# Side-chain changes in a nanobody against a thioredoxin-like protein

The target is a thioredoxin-like fold domain-containing protein, and its sequence here may represent a single domain: MENKIYMLSTQSCTRCPIVKSQLADKNVDVEYVDVEETPDIAVEHGIMSVPAIIDNRQGDDTVYKGQMECMQFVGTLG

The binding site spans loops and helices, combining an acidic stretch with a hydrophobic patch. The starting binder is a 121-residue nanobody: EVKLVESGGGLVQPGGSLRLSCAASGRTSAIKHTGWYRQTPGKQRDLVAGISSIGWLDYGDSVKGRFTISRDNTKNTVYLQMNSLKPEDTAVYYCAALLPGYYWYTFSFYWGQGTQVTVSS

Computed backbone of the complex, before any changes:
């Protein structure tokens, strides 16, 4: 994985757009992942639900699961 | 709620070819993604090739140009054509299907039992 933030979603995820819109307001490098198209990151990290965020900016993969954790994490970004 | 059965593995010399099959039964119309993964002892499963329900393809870097994934929806079967096989392709190959989960915000992976591919002189 590259040193950036990964935002995991599916097309049916009604809460994912909320997290995406908050991320779009931040000055960080984000890769947006549709799990139904490219599920390998979810397989690798055992992620079974969306929204989810993987913070790999320091190469140490921190996973945030669900709307609450994702929004709290996004709130920590500058 | 799908069952996946892999077949087509075996022993082959370097430079040879094999075709793997992944036959699905059960709720096959709900499958959103089918992929081939491979695993060597002591390592995690790595993506080899995947195909989404709408036809998007993905390949691992080490197999691009040598392997081809395809799907026959009338047989509920996904194929992996493996050409120009190398000793480093030796692994157990697993088929996996992604389906919507029980809750609207979840998804589930269903795995076959695997088929051994051995590339050796």
């Amino acid at each position: 994985m590259e040193n950036k933030i990964y935002m995991l979603s599916t097309q049916s995820c009604t809460r994912c757009p909320i997290v995406k819109s908050q991320l779009a307001d931040k000055n960080v490098d984000v890769e947006y992942v549709d799990v139904e198209e490219t599920p390998d990151i979810a397989v690798e990290h055992g992620i079974m639900s969306v929204p989810a965020i993987i913070d790999n900016r320091q190469g140490d993969d921190t996973v945030y699961k669900g709307q609450m954790e994702c929004m709290q994490f996004v709130g920590t970004l500058g | 709620e799908v069952k996946l059965v892999e077949s087509g593995g075996g022993l082959v010399q370097p430079g040879g070819s094999l075709r793997l099959s992944c036959a699905a039964s059960g709720r096959t119309s709900a499958i959103k993604h089918t992929g081939w993964y491979r695993q060597t002892p002591g390592k995690q499963r790595d993506l080899v090739a995947g195909i989404s329900s709408i036809g998007w393809l993905d390949y691992g870097d080490s197999v691009k140009g040598r392997f081809t994934i395809s799907r026959d929806n009338t047989k509920n079967t996904v194929y992996l054509q493996m050409n120009s096989l190398k000793p480093e392709d030796t692994a157990v190959y697993y088929c996996a299907a992604l389906l919507p989960g029980y809750y609207w915000y979840t998804f589930s992976f269903y795995w076959g039992q695997g088929t051994q591919v051995t590339v050796s002189s």

All structures and binding effects described here are computed, and none is measured. Residues are numbered sequentially along each chain, without an antibody numbering scheme.

At the start, the binder's first two recognition loops, CDR1 and CDR2, face the acidic stretch around target Glu36, Glu37 and Asp40. The third, CDR3, covers target Val35, Ala42, Ile47 and Met48 and reaches Cys13 and Arg15, while framework residues rest against target Asp40 and Val43. Each mutant is made from, and compared with, the best design so far, called the template.

## Phe107Tyr

Can you tell whether Phe107Tyr in CDR3 weakens or strengthens the binder's grip? It is predicted to weaken it, so the template stays.

Phe107 lies against target Val35, Ala42, Ile47, Met48 and Ser49, and its backbone hydrogen-bonds to that of Met48. The mutant cannot be placed reliably on the target. This largely nonpolar pocket may have little room for an added hydroxyl.

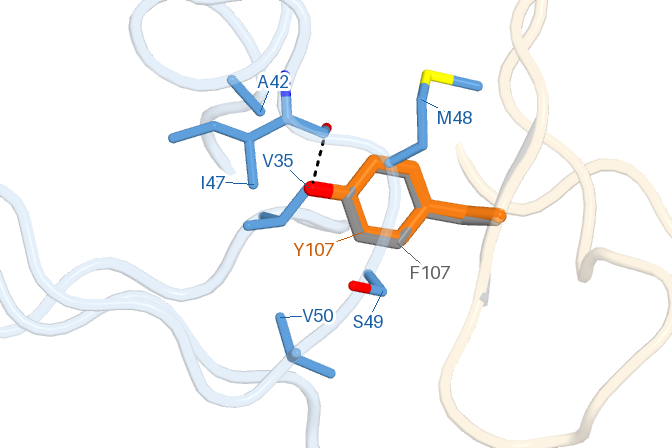
Phe107Tyr is shown with the old side chain in gray, the new one in orange, and target residues, including Val35, Ile47 and Met48, in blue. Only one of the repeated predictions is pictured each time, with dashes for its possible hydrogen bonds; a bond that most other predictions lack is treated as absent in the text.

## Phe107Trp

Consider Phe107Trp. Does it raise, lower or preserve binding? It lowers predicted binding sharply, and Phe107 remains.

No dependable bound arrangement emerges to show what becomes of phenylalanine's contacts. Tryptophan is larger still than tyrosine, so its greater penalty suggests a size limit in the pocket.

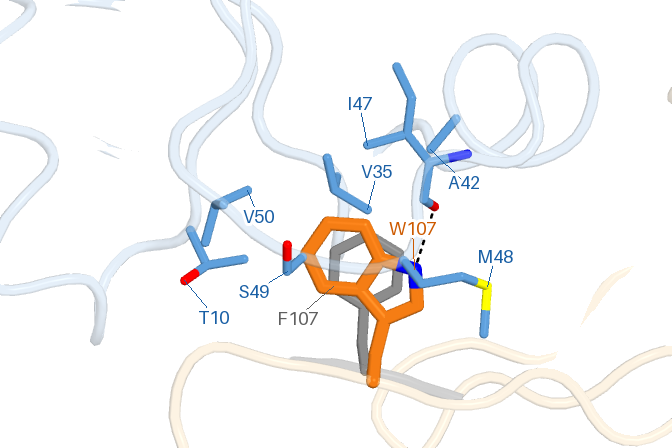
Phe107Trp is shown among target residues including Val35, Ala42, Ile47 and Met48.

## His33Arg

Is binding diminished in the CDR1 mutant His33Arg? Yes, predicted binding is greatly diminished, and the change is dropped.

His33 sits against target Glu36 and Pro39, whereas the mutant's position on the target is uncertain. A positive charge looks attractive beside an acidic stretch, but the fit of the compact histidine ring may matter more.

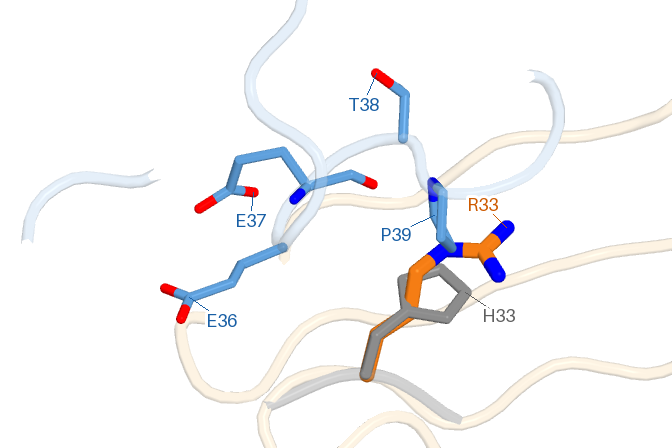
His33Arg is overlaid on the template's pose beside target Glu36, Glu37, Thr38 and Pro39.

## Ser52Asp

Does Ser52Asp in CDR2 strengthen or weaken the complex? It weakens the modelled complex, so serine stays.

Ser52 only grazes target Glu36 and Glu37, and the mutant yields no trustworthy pose. Aspartate may be too large for the space, and it would also bring negative charge close to those glutamates.

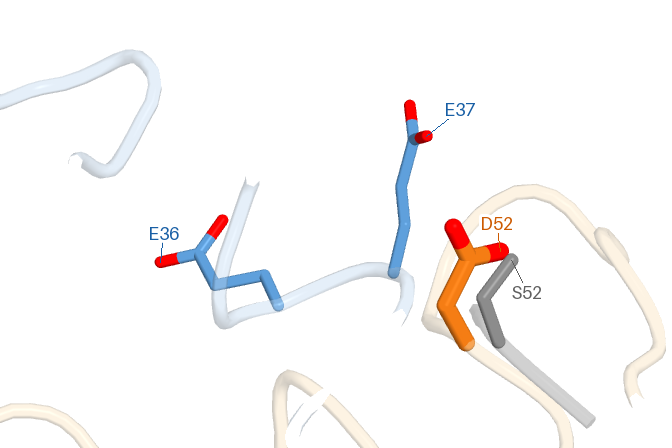
Ser52Asp is shown beside target Glu36 and Glu37.

## Trp56Arg

Is Trp56Arg in CDR2 likely to strengthen binding? Yes, the prediction is stronger binding, and this mutant becomes the template.

Trp56 rests on target Glu37, while arginine hardly reaches it, so direct contact does not explain the gain. A polar side chain may simply suit this acidic surface better than a bulky aromatic one.

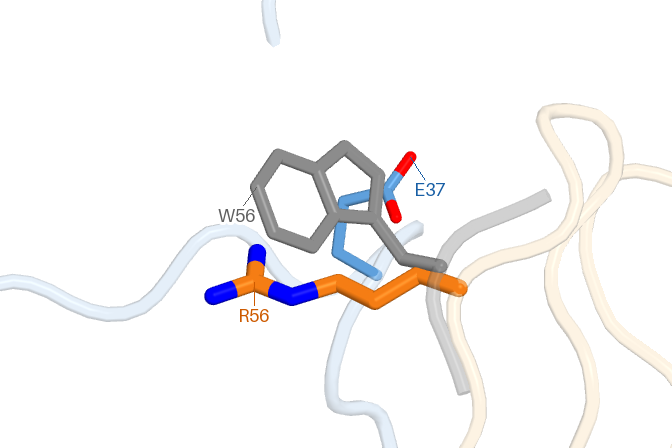
Trp56Arg is shown with target Glu37.

## His33Ile

Would you say His33Ile weakens or strengthens the grip? It weakens the predicted grip severely and is not kept.

In the current template, His33 leans on target Pro39. With isoleucine, the binder has no well-defined placement. A hydrophobic residue might seem a natural partner for proline, but a branched chain apparently cannot stand in for the flat, polar ring.

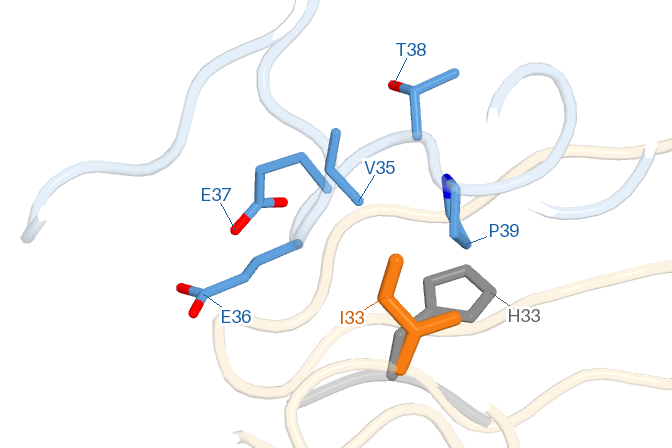
His33Ile is overlaid on the template's pose with target residues Val35 through Pro39.

## Tyr105Phe

Consider Tyr105Phe in CDR3. Does it raise, lower or preserve binding? It roughly preserves computed binding, and the template retains tyrosine.

Both residues form a backbone hydrogen bond with the backbone of target Val50. That bond needs no side-chain hydroxyl, which probably explains the tolerance in this template.

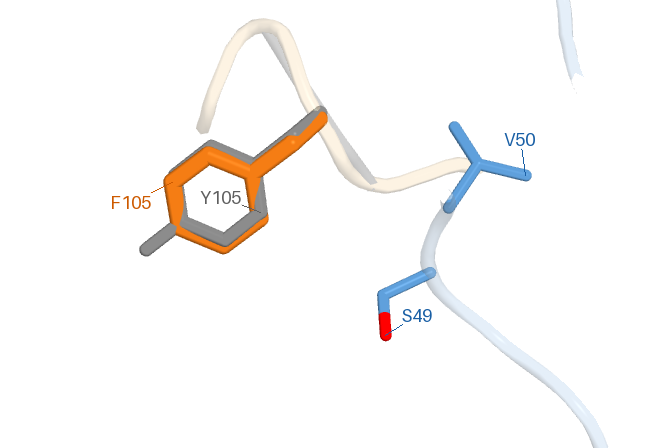
Tyr105Phe is shown near target Ser49 and Val50.

## Lys32Phe

Is binding diminished in the CDR1 mutant Lys32Phe? Yes, it is predicted to fall, so lysine stays.

Lys32 lies against target Glu36, and the mutant's contacts cannot be assigned with confidence. Removing a positive charge from beside this acidic residue is a plausible cause of the loss.

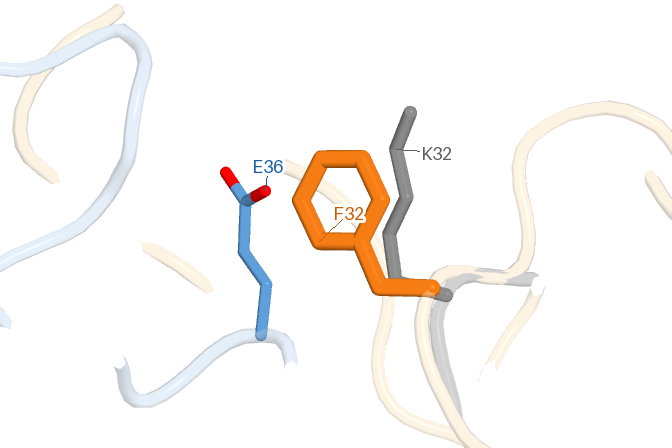
Lys32Phe is shown beside target Glu36.

## Phe107Leu

Does Phe107Leu strengthen or weaken the complex? It does neither appreciably in the prediction, and the template keeps phenylalanine.

Leucine still touches target Val35 and Met48 and holds the backbone hydrogen bond to Met48, but gives up Ala42, Ile47 and Ser49. Nearby, binder Leu98 gains contact with target Glu36, and binder Phe109 trades target Ala42 for Met48. The pocket seems to accept a smaller hydrophobic residue, perhaps because its neighbors compensate.

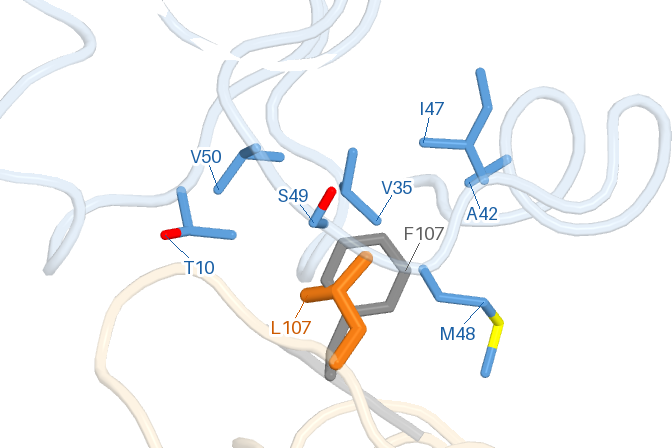
Phe107Leu is shown among target residues including Val35, Ala42, Ile47, Met48 and Ser49.

## Ile54Thr

Is Ile54Thr in CDR2 likely to strengthen binding? Yes, computed binding improves, and the change joins Trp56Arg in the template.

Isoleucine only presses against target Glu37. Threonine maintains that contact and adds a hydrogen bond to the same residue. The gain probably comes from offering the glutamate a hydrogen-bond donor while keeping a similar branched shape.

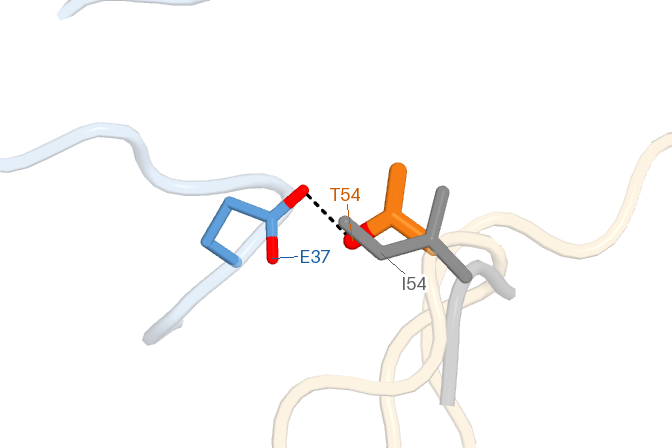
Ile54Thr is shown with target Glu37.

## His33Leu

Can you tell whether His33Leu weakens or strengthens the grip? The modelled grip is much weaker, and histidine is retained.

The template's contact between His33 and target Pro39 gives way to an uncertain pose. Arginine, isoleucine and leucine all carry large penalties, suggesting a need for histidine's particular shape or polarity, though the contacts do not reveal which.

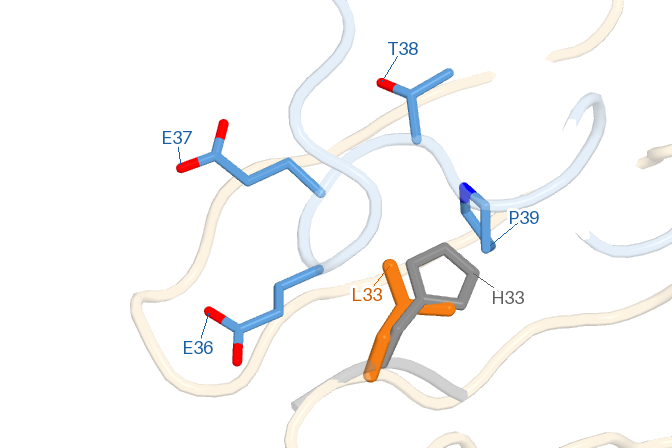
His33Leu is shown beside target Glu36, Glu37, Thr38 and Pro39.

## Arg56Asn

Consider Arg56Asn. Does it raise, lower or preserve binding? It is expected to preserve it, and arginine stays in the template.

Arg56 now rests against target Glu37 and Thr38, while asparagine instead hydrogen-bonds to the backbone of Glu37. Since a neutral residue does about as well, the earlier gain over tryptophan may owe more to polarity or the removal of the large ring than to charge.

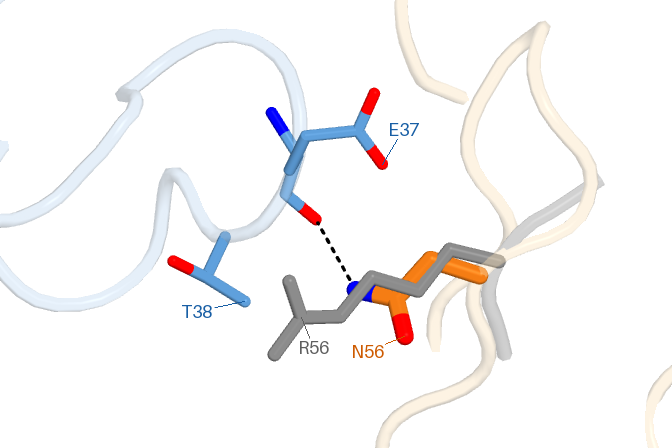
Arg56Asn is shown with target Glu37 and Thr38.

## Lys32Asn

Is binding diminished in the Lys32Asn mutant? Yes, modelled binding is diminished, and the change is set aside.

Asparagine keeps lysine's contact with target Glu36 and even adds a hydrogen bond to it, but binder Thr54 loses its packing against target Glu37. Both neutral replacements for Lys32 fare worse, which suggests that its positive charge is worth more here than an extra hydrogen bond.

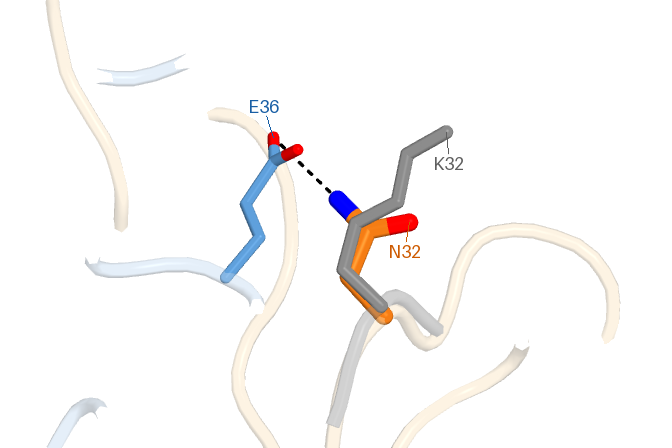
Lys32Asn is shown beside target Glu36.

## Trp104Pro

Does Trp104Pro in CDR3 strengthen or weaken the complex? It is predicted to strengthen it, and the change enters the template.

Trp104 lies against target Cys13 and Arg15, whereas proline makes no consistent contact. The neighboring binder residue, Tyr105, takes over both partners and adds a hydrogen bond to target Thr14. Proline may help indirectly, by clearing space or by restricting the loop to a shape that presents the tyrosine well.

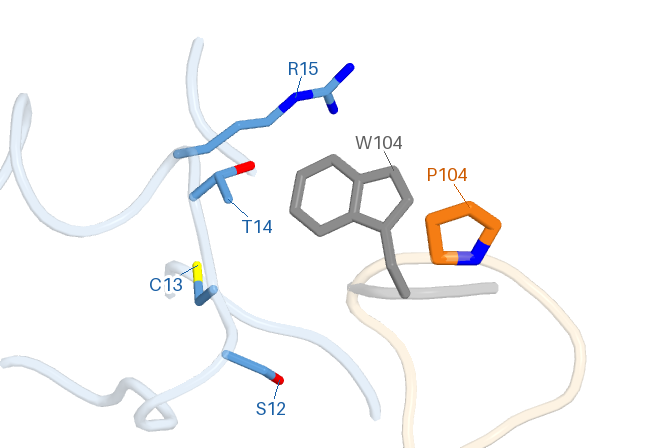
Trp104Pro is shown near target Ser12, Cys13, Thr14 and Arg15.

## Thr54Arg

Is Thr54Arg likely to strengthen binding? No, the predicted effect is about neutral, so threonine stays.

Both residues pack against target Glu37. Arginine replaces threonine's hydrogen bond there with a salt bridge and also hydrogen-bonds to target Gln11. The cost of immobilizing a long side chain and stripping water from it may offset these additions.

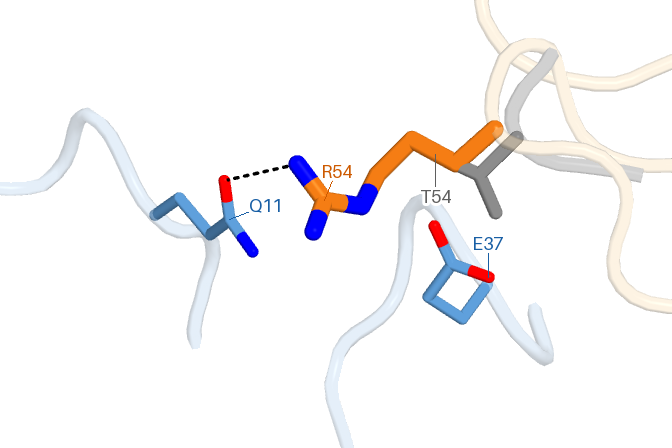
Thr54Arg is shown with target Gln11 and Glu37.

## Asp58Asn

Would you say Asp58Asn in CDR2 weakens or strengthens the grip? Neither: the computed grip is essentially unchanged, and the template stands.

Asp58 only brushes target Glu37 and Thr38, and asparagine makes similarly faint contact with these and Asp40. Meanwhile, packing is lost between binder Thr54 and target Glu37, and between binder Arg56 and target Thr38. Any relief of charge repulsion may be small, or cancelled by those losses.

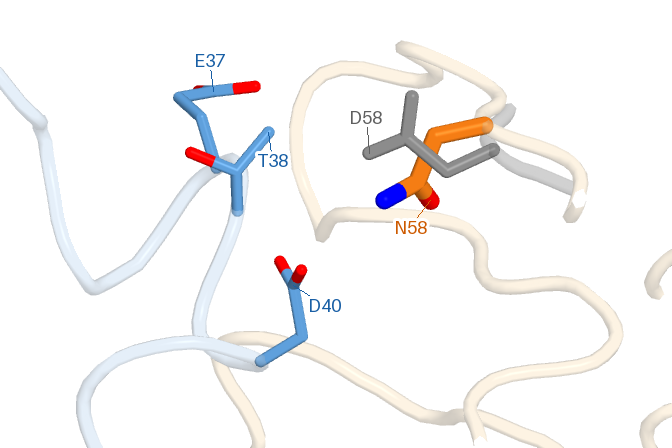
Asp58Asn is shown near target Glu37, Thr38 and Asp40.

## Ser52Arg

Consider Ser52Arg. Does it raise, lower or preserve binding? It lowers predicted binding steeply and is discarded.

In this template, Ser52 nestles against target Glu37 and hydrogen-bonds to it. With arginine, no convincing bound structure is obtained. Replacements of either charge fare worse than serine, so limited space is the likelier shared explanation.

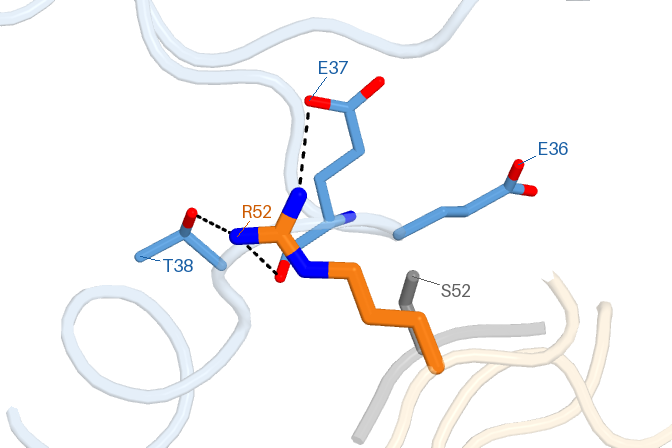
Ser52Arg is shown beside target Glu36, Glu37 and Thr38.

## Ile54Thr, Trp56Arg and Trp104Pro together

The best design overall carries these three changes. Its predicted binding is far better than that of the starting nanobody, although confidence in the modelled interface is only moderate.

Its sequence is: EVKLVESGGGLVQPGGSLRLSCAASGRTSAIKHTGWYRQTPGKQRDLVAGISSTGRLDYGDSVKGRFTISRDNTKNTVYLQMNSLKPEDTAVYYCAALLPGYYPYTFSFYWGQGTQVTVSS

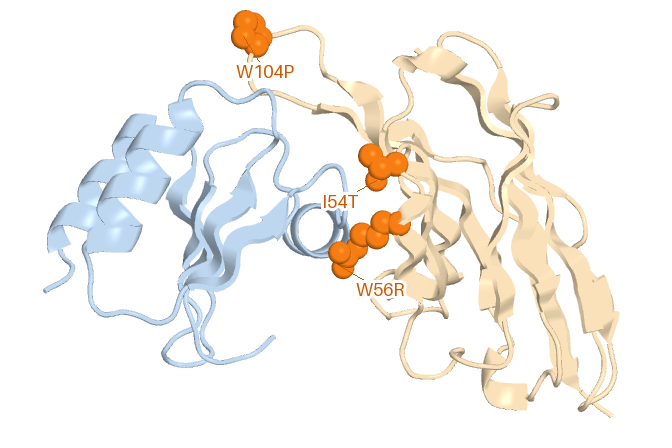
The final complex shows the target in pale blue and the binder in pale orange, with the side chains from Ile54Thr, Trp56Arg and Trp104Pro as orange spheres.

## What this target wants from a binder

At the target's hydrophobic patch, the predictions favor a medium-sized nonpolar residue at binder position 107, either phenylalanine or leucine. Backbone hydrogen bonds from positions 105 and 107 tie CDR3 to target Val50 and Met48. Proline is favored over tryptophan at 104, with Tyr105 covering target Cys13 through Arg15. Phenylalanine at 105 is tolerated beside Trp104 but is untested beside proline. Binder Tyr37, Leu47, Leu98, Phe109 and Trp111 supply further packing, though no mutant probes them.

Along the acidic stretch, the predictions favor lysine at binder position 32, histidine at 33 and a small serine at 52. Target Glu37 appears best served by polar hydrogen-bond donors: threonine or arginine at 54, and arginine or asparagine at 56. Position 58 accepts aspartate or asparagine.

The predictions argue against enlarging Phe107 or Ser52, replacing His33, or removing the charge of Lys32. They also give no support to adding positive charge indiscriminately: even on this acidic surface, a side chain is favored only where its size and shape seem to fit.